Shaping an antibody Fv against an ASCH domain protein

The target, an ASCH domain-containing protein from Rhizobiaceae: MTQEIGLAEQFIPLINAGVKTATVRMGRRRYEIGPAELVTRKTRIPIMIEHVSFRQFSELTEQDAKLDGFAHRDELLQTLQTFYPSIELSSPVTIVRFIRV

The starting Fv: VH: EVQLVESGGGLVQPGGSLRLSCAASGFTSSSAPIHWVRQAPGKGLEWVASISRLLDSTYYADSVKGRFTISADTSKNTAYLQMNSLRAEDTAVYYCARKESPDKEYWGQGTLVTVSS VL: DIQMTQSPSSLSASVGDRVTITCRASQRANPGTFFAWYQQKPGKAPKLLIYSADDLASGVPSRFSGSRSGTDFTLTISSLQPEDFATYYCQQRYANSPATFGQGTKVEIK

Here is the predicted structure of the unmutated complex.
């Protein structure tokens, strides 16, 4: 049984370039360190989850944005608000860091 | 019932001002961004302005920057579009729009603004 | 600003036809850019059909589909129904702003 993490198609090039090595999810989500797949409508990309951490949405940093493939924190936050219209500043988020296998 | 209702449209002379309102009801959260989109008679859709109260951010199309101001009153669940220095080319139906979820987006019925001598 | 060039500007089709509408973005979008398709009937507000390039909005029939190849975006109606005669708009939005709509495609009865 391999863990699956949804990925929007638009981020595949960032995964392939090695620029995106983390993903942020709304909520306190459970992931295990080890094998997983990033899953889009068309593609499955094998990864190894190396670290899982939790923050409030407002605590996301410039470094978090860069690991997620964005140039700036503002871009990450706006993108998360688009995926999660109900998100609040105090909402828990899960940061999953990974490498491509 | 989830609903958006625009109001405040009408006839105004060039150079005049008008304030539009977008009242929201039935949404599970008040934090989602609110967007204004306009449509001139017989023409296509044009985005005008957006506000994210969560991120304390406002955004404007180049055609309205410096003339229009978007704001929101979270206690009334209402967004506003203050339109100053109005021009004939601002004549349009003005819609507000907002998501409840990524797959559910609500639009109001529109309010007509006519800028004419 | 990214411009969206939508084609054709209009088309005539019969009930049951397969209809394809395309949009081209003027440049590659950054990672925070979202793409949508809207349907609009006369006197009505636009209705979201497709979000994130290829995901159906709630309540949209499965005859509608979207796809993306680079800067090219396609809306397909697999078997046109009488209620599908409308104007269709593509939209690209960078997160919460800025947004750009295509010029529209009017789908008419042949």
């Amino acid at each position: 049984m391999t863990q699956e993490i949804g990925l929007a198609e638009q981020f595949i090039p960032l995964i392939n370039a090695g620029v995106k090595t983390a993903t942020v999810r709304m909520g306190r989500r459970r992931y295990e360190i080890g094998p997983a797949e990033l899953v889009t409508r068309k593609t499955r990309i094998p990864i190894m989850i190396e670290h899982v951490s939790f923050r409030q949405f407002s605590e996301l940093t410039e470094q978090d944005a860069k690991l997620d493939g964005f140039a700036h924190r503002d871009e990450l936050l706006q993108t998360l608000q688009t995926f999660y219209p109900s998100i609040e500043l105090s909402s828990p988020v899960t940061i999953v860091r990974f490498i491509r296998v | 019932e989830v609903q958006l209702v625009e109001s405040g449209g009408g006839l105004v002379q060039p150079g005049g001002s008008l304030r539009l309102s977008c009242a929201a009801s039935g949404f599970t959260s008040s934090s989602a961004p609110i967007h204004w989109v306009r449509q001139a008679p017989g023409k296509g859709l044009e985005w005008v302005a957006s506000i994210s109260r969560l991120l304390d951010s406002t955004y404007y199309a180049d055609s309205v920057k410096g003339r229009f101001t978007i704001s929101a009153d979270t206690s009334k669940n209402t967004a506003y579009l203050q339109m100053n220095s109005l021009r004939a080319e601002d004549t349009a139906v003005y819609y507000c729009a907002r998501k409840e979820s990524p797959d559910k987006e609500y639009w109001g019925q529109g309010t007509l603004v006519t800028v004419s001598s | 600003d990214i411009q969206m060039t939508q084609s054709p500007s209009s088309l005539s089709a019969s009930v049951g036809d397969r209809v394809t509408i395309t949009c081209r973005a003027s440049q590659r979008a950054n990672p925070g850019t979202f793409f949508a398709w809207y349907q609009q009937k006369p006197g009505k507000a636009p209705k979201l059909l497709i979000y994130s390039a290829d995901d159906l909005a709630s309540g949209v029939p499965s005859r509608f589909s979207g796809s993306r190849s680079g800067t090219d975006f396609t809306l397909t109606i697999s078997s046109l129904q009488p209620e599908d005669f409308a104007t269709y708009y593509c939209q690209q939005r960078y997160a919460n702003s800025p947004a750009t709509f295509g010029q529209g495609t009017k789908v008419e009865i042949k």

Numbering is sequential along each chain. Binder residues are marked VH or VL; unmarked residues belong to the target. Nothing here is measured: structures and binding effects alike are model predictions.

The site centers on the helical stretch from D74 to F83 and the following loop, P85 to L89, with F57, F70, Q10 and R41 nearby. Each variant is compared with the parent, the best design so far.

Variant 1 changes VH S to G at position 29, L to Y at 55 and E to Q at 100, and VL Y to S at 94. VH S29 contacts S86 and E88, VH L55 packs against F57, L77, Q78 and Q81, VH E100 grazes P85, and VL Y94 hydrogen-bonds to E75. Is it worth synthesizing for tighter binding?

Result: No, it is predicted to bind far worse. No reliable pose emerges, so the cause is unclear, though serine is probably too short to replace the tyrosine at E75.

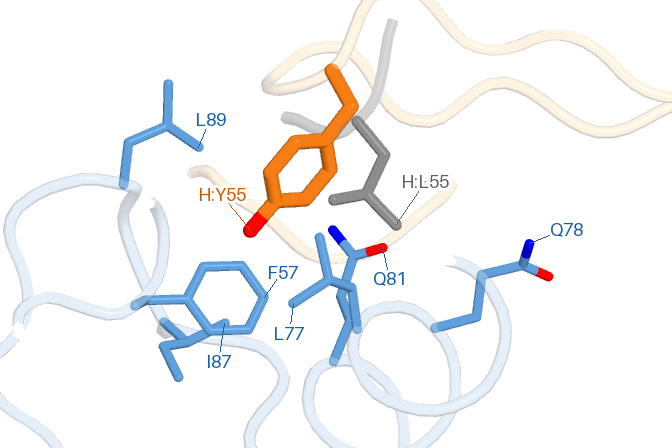
VH L to Y at 55, overlaid on the parent's pose near F57, L77 and Q78, with the old side chain gray, the new orange and the target blue. Throughout, dashed lines are the polar contacts of just the one model drawn; only those that persist from model to model count as bonds in the text.

Variant 2 changes VH L to F at position 54, where leucine nestles among F57, Q81, I87, E88 and L89. Does it bind better?

Result: No, far worse in the prediction, and the complex cannot be placed with confidence. Both residues are hydrophobic, so this spot probably selects for leucine's shape.

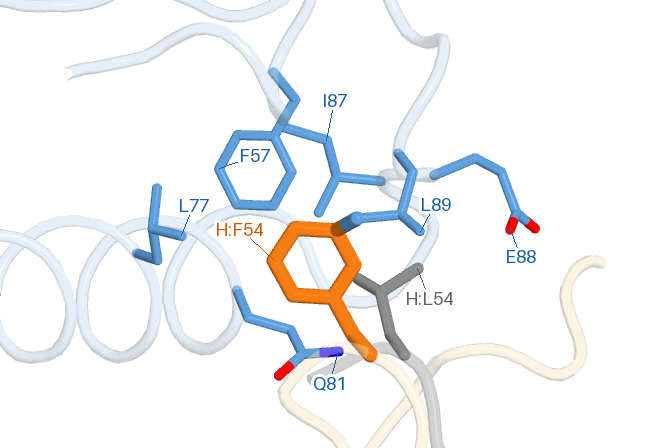
VH L to F at 54, with F57, Q81, I87 and L89.

Variant 3 changes VH P to I at position 102, in CDR-H3, where proline rests against P85. Should it gain, keep or lose binding?

Result: It is predicted to gain, and becomes the parent. Isoleucine packs against F83 instead, where its branched hydrocarbon probably suits the exposed aromatic ring.

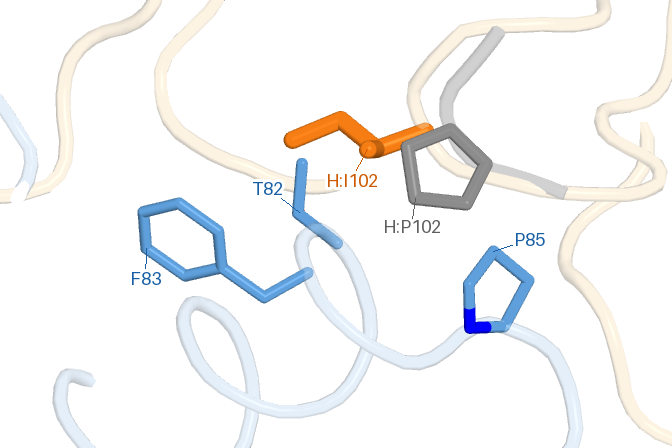
VH P to I at 102, with T82, F83 and P85.

Variant 4 changes VH S to N at position 52 and L to F at 55, and VL R to Q at 93 and N to L at 96. VH S52 hydrogen-bonds to Q81, VH L55 lies against F57, L77, Q78 and Q81, VL R93 has no stable contact, and VL N96 brushes Q78. Is this deleterious?

Result: No, it is predicted to be advantageous, and all four changes carry forward. VH N52 keeps the Q81 bond, VH F55 covers F57, L77 and Q78, and VL L96 packs along D74, E75 and Q78. Broader nonpolar cover of the helix may explain the gain, but no change is isolated.

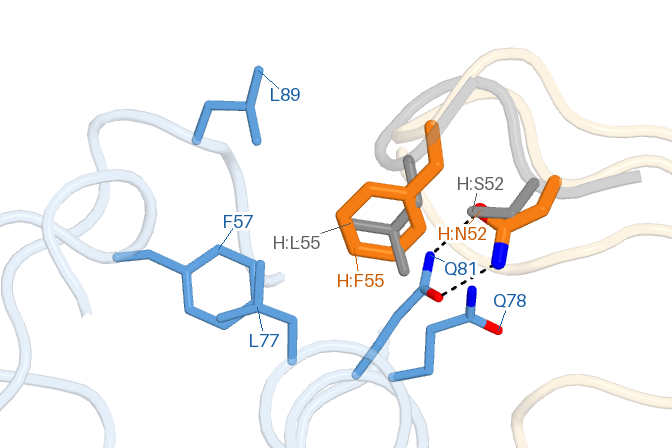
VH L to F at 55 and S to N at 52, with F57, L77, Q78 and Q81.

Variant 5 changes VH L to R at position 54 and F to L at 55, and VL D to Y at 55 and L to Q at 96. The two VH residues cover the patch around F57, VL D55 pairs with R41, and VL L96 lies along the helix. Which way does binding move?

Result: Sharply downward, by prediction. VH R54 forms a salt bridge with E88, but both VH positions lose F57. VL Y55 merely packs against R41, and VL Q96 lets go. One new ion pair apparently cannot repay these losses.

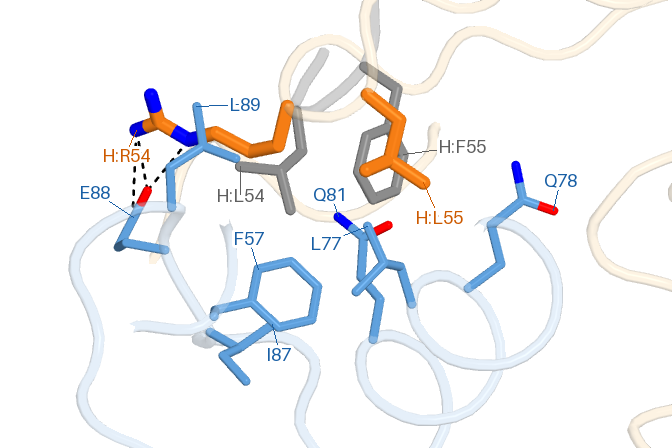
VH L to R at 54 and F to L at 55, with F57, L77, E88 and L89.

Variant 6 changes VH S to G at position 29 and S to D at 101, and VL F to W at 34. VH S29 rests on P85, VH S101 grazes it, and VL F34 packs against T79, T82 and F83. How does it rank against the parent?

Result: Below it in predicted binding. VH G29 loses contact, VH D101 only skims F83 and P85, and VL W34 retains just T82. The larger ring may fit this helical surface less well.

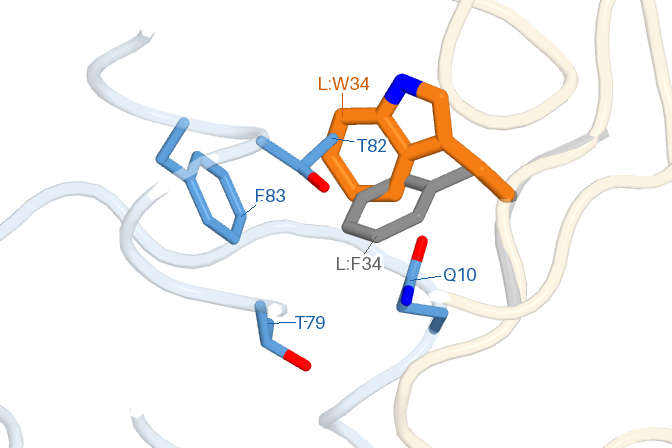
VL F to W at 34, with T79, T82 and F83.

Variant 7 changes VH S to A at position 29 and I to D at 102, and VL F to L at 34 and L to I at 96. VH S29 touches P85, VH I102 and VL F34 share F83, and VL L96 spans D74, E75 and Q78. Is it worth making?

Result: No, predicted binding is far weaker. VH A29 adds S86 and VL I96 gains a backbone-mediated bond with Q78, but the latter loses D74, VL L34 loses T79, and VH D102 hardly reaches F83. A charge beside that nonpolar ring is a plausible liability.

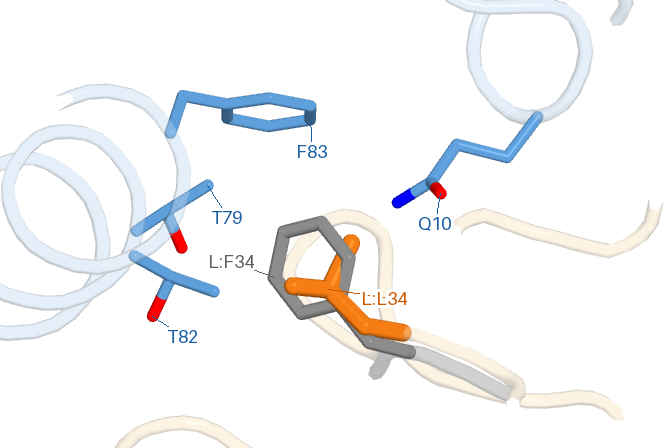
VL F to L at 34, with T79, T82 and F83.

Variant 8 changes VH P to T at position 33, L to V at 54 and E to Y at 100. VH P33 and VH L54 both pack against Q81, the leucine also reaching F57, E88 and L89, while VH E100 grazes P85. Is binding better?

Result: No, the model makes it far worse. VH T33 disengages, VH V54 keeps only L89, VH Y100 adds nothing, and VH S31 loses its backbone bond to Q81. Shorter valine and a loosened hold on Q81 may both contribute.

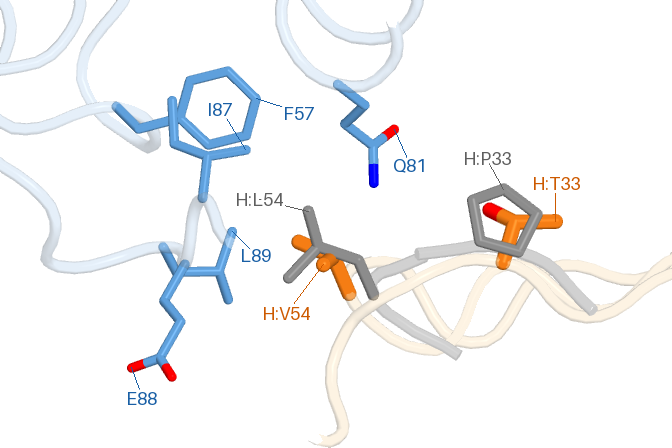
VH L to V at 54 and P to T at 33, with F57, Q81 and L89.

Variant 9 changes VH S to D at position 29, S to Q at 30 and S to G at 101, and VL D to N at 54. VH S29 and VH S101 border P85, VH S30 hydrogen-bonds to E88, and VL D54 has a backbone bond with R41 and sits near E9. Is binding gained, kept or lost?

Result: A large loss is predicted, with no trustworthy pose to explain it. Repulsion between the new aspartate and E88 is one possibility.

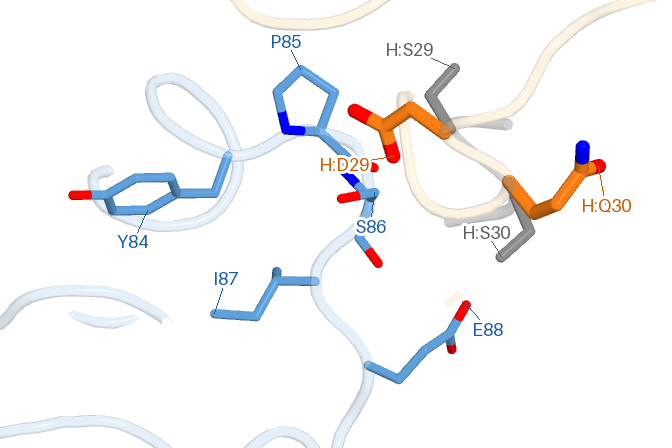
VH S to D at 29 and S to Q at 30, overlaid on the parent's pose near P85, S86 and E88.

Variant 10 changes only VL D to E at position 54, the acid lying between R41 and like-charged E9. Is that deleterious?

Result: No, it is predicted to be about neutral, and the parent stays. Glutamate forms salt bridges with R41 and K42 but remains near E9. Exposed ion pairs often yield little, which may be the case here.

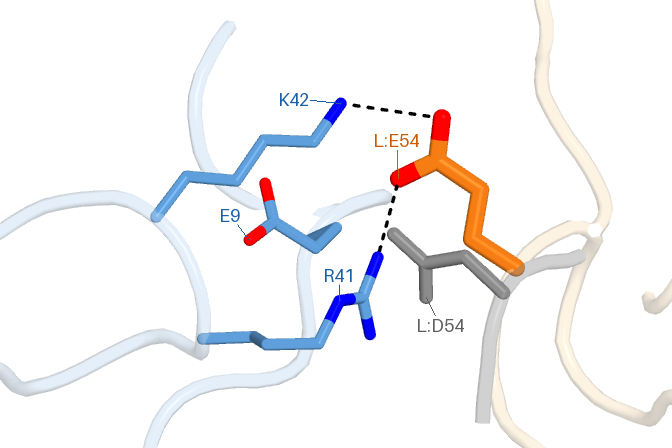
VL D to E at 54, with E9, R41 and K42.

Variant 11 changes VH S to G at position 30 and L to I at 54, and VL Y to I at 94. VH S30 bonds to E88, VH L54 touches F57, Q81, E88 and L89, and VL Y94 both packs against and bonds to E75. Where does binding go?

Result: The prediction is downward. VH G30 and VL I94 lack hydroxyls and lose their contacts. VH I54 misses F57 and Q81, suggesting that even leucine's isomer has the wrong shape.

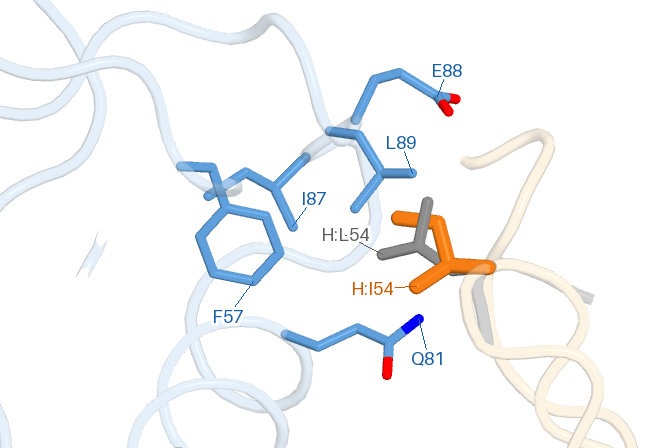
VH L to I at 54, with F57, Q81, E88 and L89.

Variant 12 changes VL A to G at position 29, S to G at 97 and P to S at 98. None of these CDR-L1 and CDR-L3 residues holds a lasting target contact. How does it rank?

Result: Above the parent in predicted binding, so all three carry forward. The new residues also stay clear of the target. Elsewhere, framework VL R68 forms a salt bridge with E9 and VH N52 adds a bond to Q78, while VH L54 releases E88. More flexible loops may let the Fv settle differently.

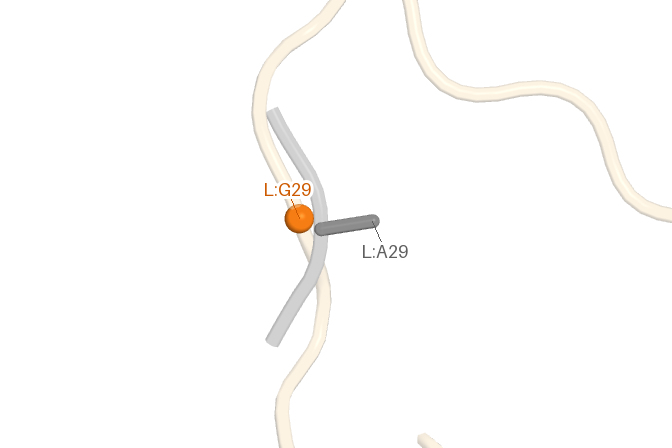
VL A to G at 29, with no target residue near enough to draw.

Variant 13 changes VH S to I at position 31, and VL F to L at 34 and Y to W at 94. The VH S31 backbone bonds to Q81, VL F34 touches Q10, T79, T82 and F83, and VL Y94 holds E75. Does it merit synthesis?

Result: No, it is expected to bind far worse. VH I31 trades Q81 for packing on E88, VL L34 loses Q10 and T79, and VL W94 leaves E75. VL R68 also releases E9. New polar contacts to Q10 and K42 apparently do not compensate.

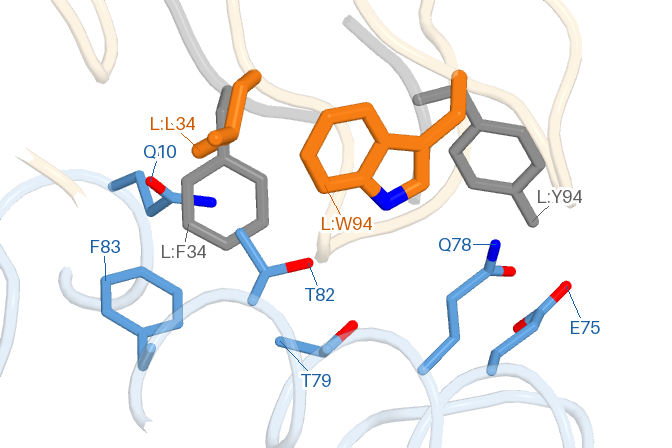
VL F to L at 34 and Y to W at 94, with Q10, E75, T79 and F83.

Variant 14 changes VH Y to F at position 59, and VL G to H at 32, D to N at 55 and L to Y at 96. VH Y59 bonds to Q78, VL G32 skims Q10, F70, E75 and T79, VL D55 pairs with R41, and VL L96 covers D74, E75 and Q78. Does it bind better?

Result: No, it is computed to be far worse. VH F59 and VH N52 lose Q78, VL H32 displaces VL P31 from F70, and VL N55 reduces the salt bridge to a hydrogen bond. VL Y96 bonds to Q78 but abandons D74 and E75. The cost is probably shared.

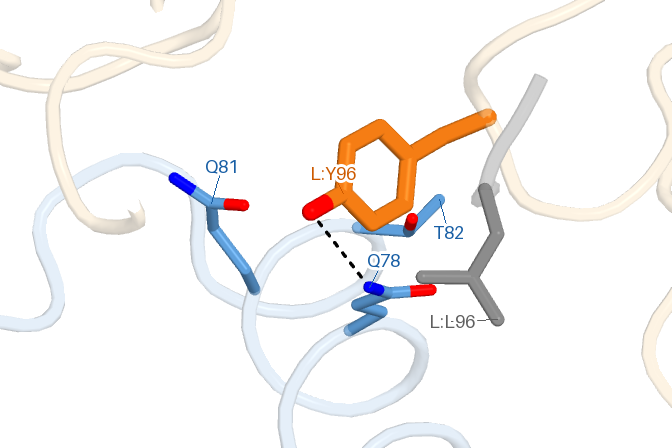
VL L to Y at 96, with the parent overlaid on the new pose near Q78, Q81 and T82.

Variant 15 changes VH S to R at position 29, S to G at 57, Y to F at 59 and S to I at 101. VH S29 and VH S101 border P85, VH S57 brushes Q78, and VH Y59 hydrogen-bonds to it. Will it gain, keep or lose binding?

Result: It is predicted to lose binding. VH R29 bonds to S86, but VH F59 cannot bond to Q78, VH G57 loses touch and VH I101 adds nothing. VH S30 also releases E88. The lost hydrogen bonds may outweigh the new one.

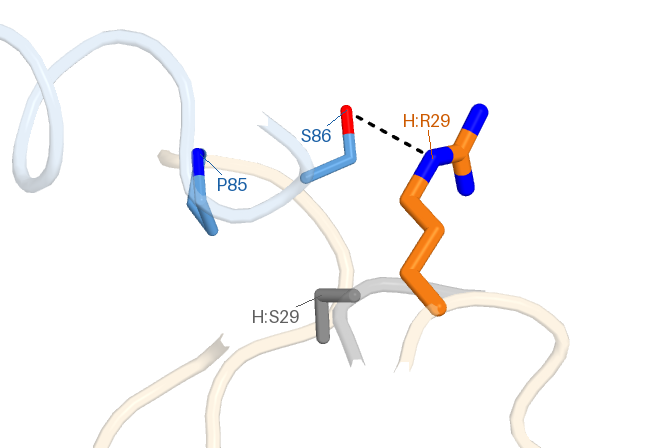
VH S to R at 29, with P85 and S86.

The best design is variant 12, which includes the changes from variants 3 and 4. It has a confidently modelled interface and is predicted to bind far better than the start.

Its sequence: VH: EVQLVESGGGLVQPGGSLRLSCAASGFTSSSAPIHWVRQAPGKGLEWVASINRLFDSTYYADSVKGRFTISADTSKNTAYLQMNSLRAEDTAVYYCARKESIDKEYWGQGTLVTVSS VL: DIQMTQSPSSLSASVGDRVTITCRASQRGNPGTFFAWYQQKPGKAPKLLIYSADDLASGVPSRFSGSRSGTDFTLTISSLQPEDFATYYCQQQYALGSATFGQGTKVEIK

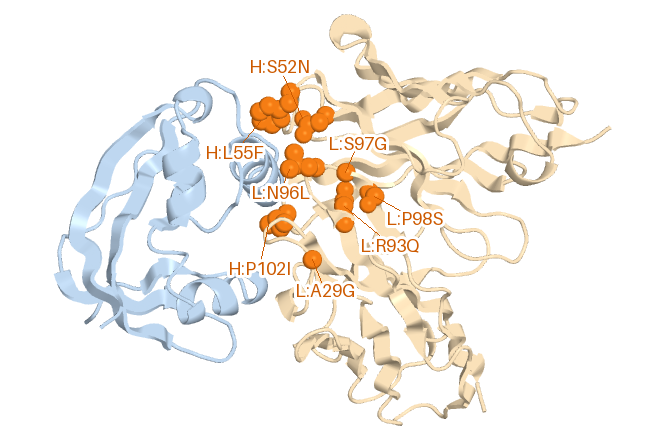
The final complex, target pale blue and binder pale orange, with side chains that differ from the start as orange spheres.

The predictions favor well-fitted nonpolar side chains along the helix and adjoining loop: VH L54 against Q81 and L89, VH F55 against F57 and L77, VH I102 and VL F34 around T82 and F83, and VL L96 along D74 to Q78. They also favor hydrogen-bonding partners, with VH N52 and VH Y59 at Q78, VH S30 at E88 and VL Y94 at E75, plus backbone bonds to Q81 and Q10. At the edge, acidic VL D55 meets R41 and basic VL R68 meets E9, while flexible residues in the VL loops may help the fit.

The predictions argue against replacing VH L54, resizing VL F34, putting a charge at VH 102, or removing the hydroxyls at VH 59 and VL 94. Most of this evidence comes from combined changes; the benefit of VH I102 and the cost of VH F54 are the ones shown in isolation. Extra salt bridges alone bring no predicted gain at VL 54, so preserve the packing first.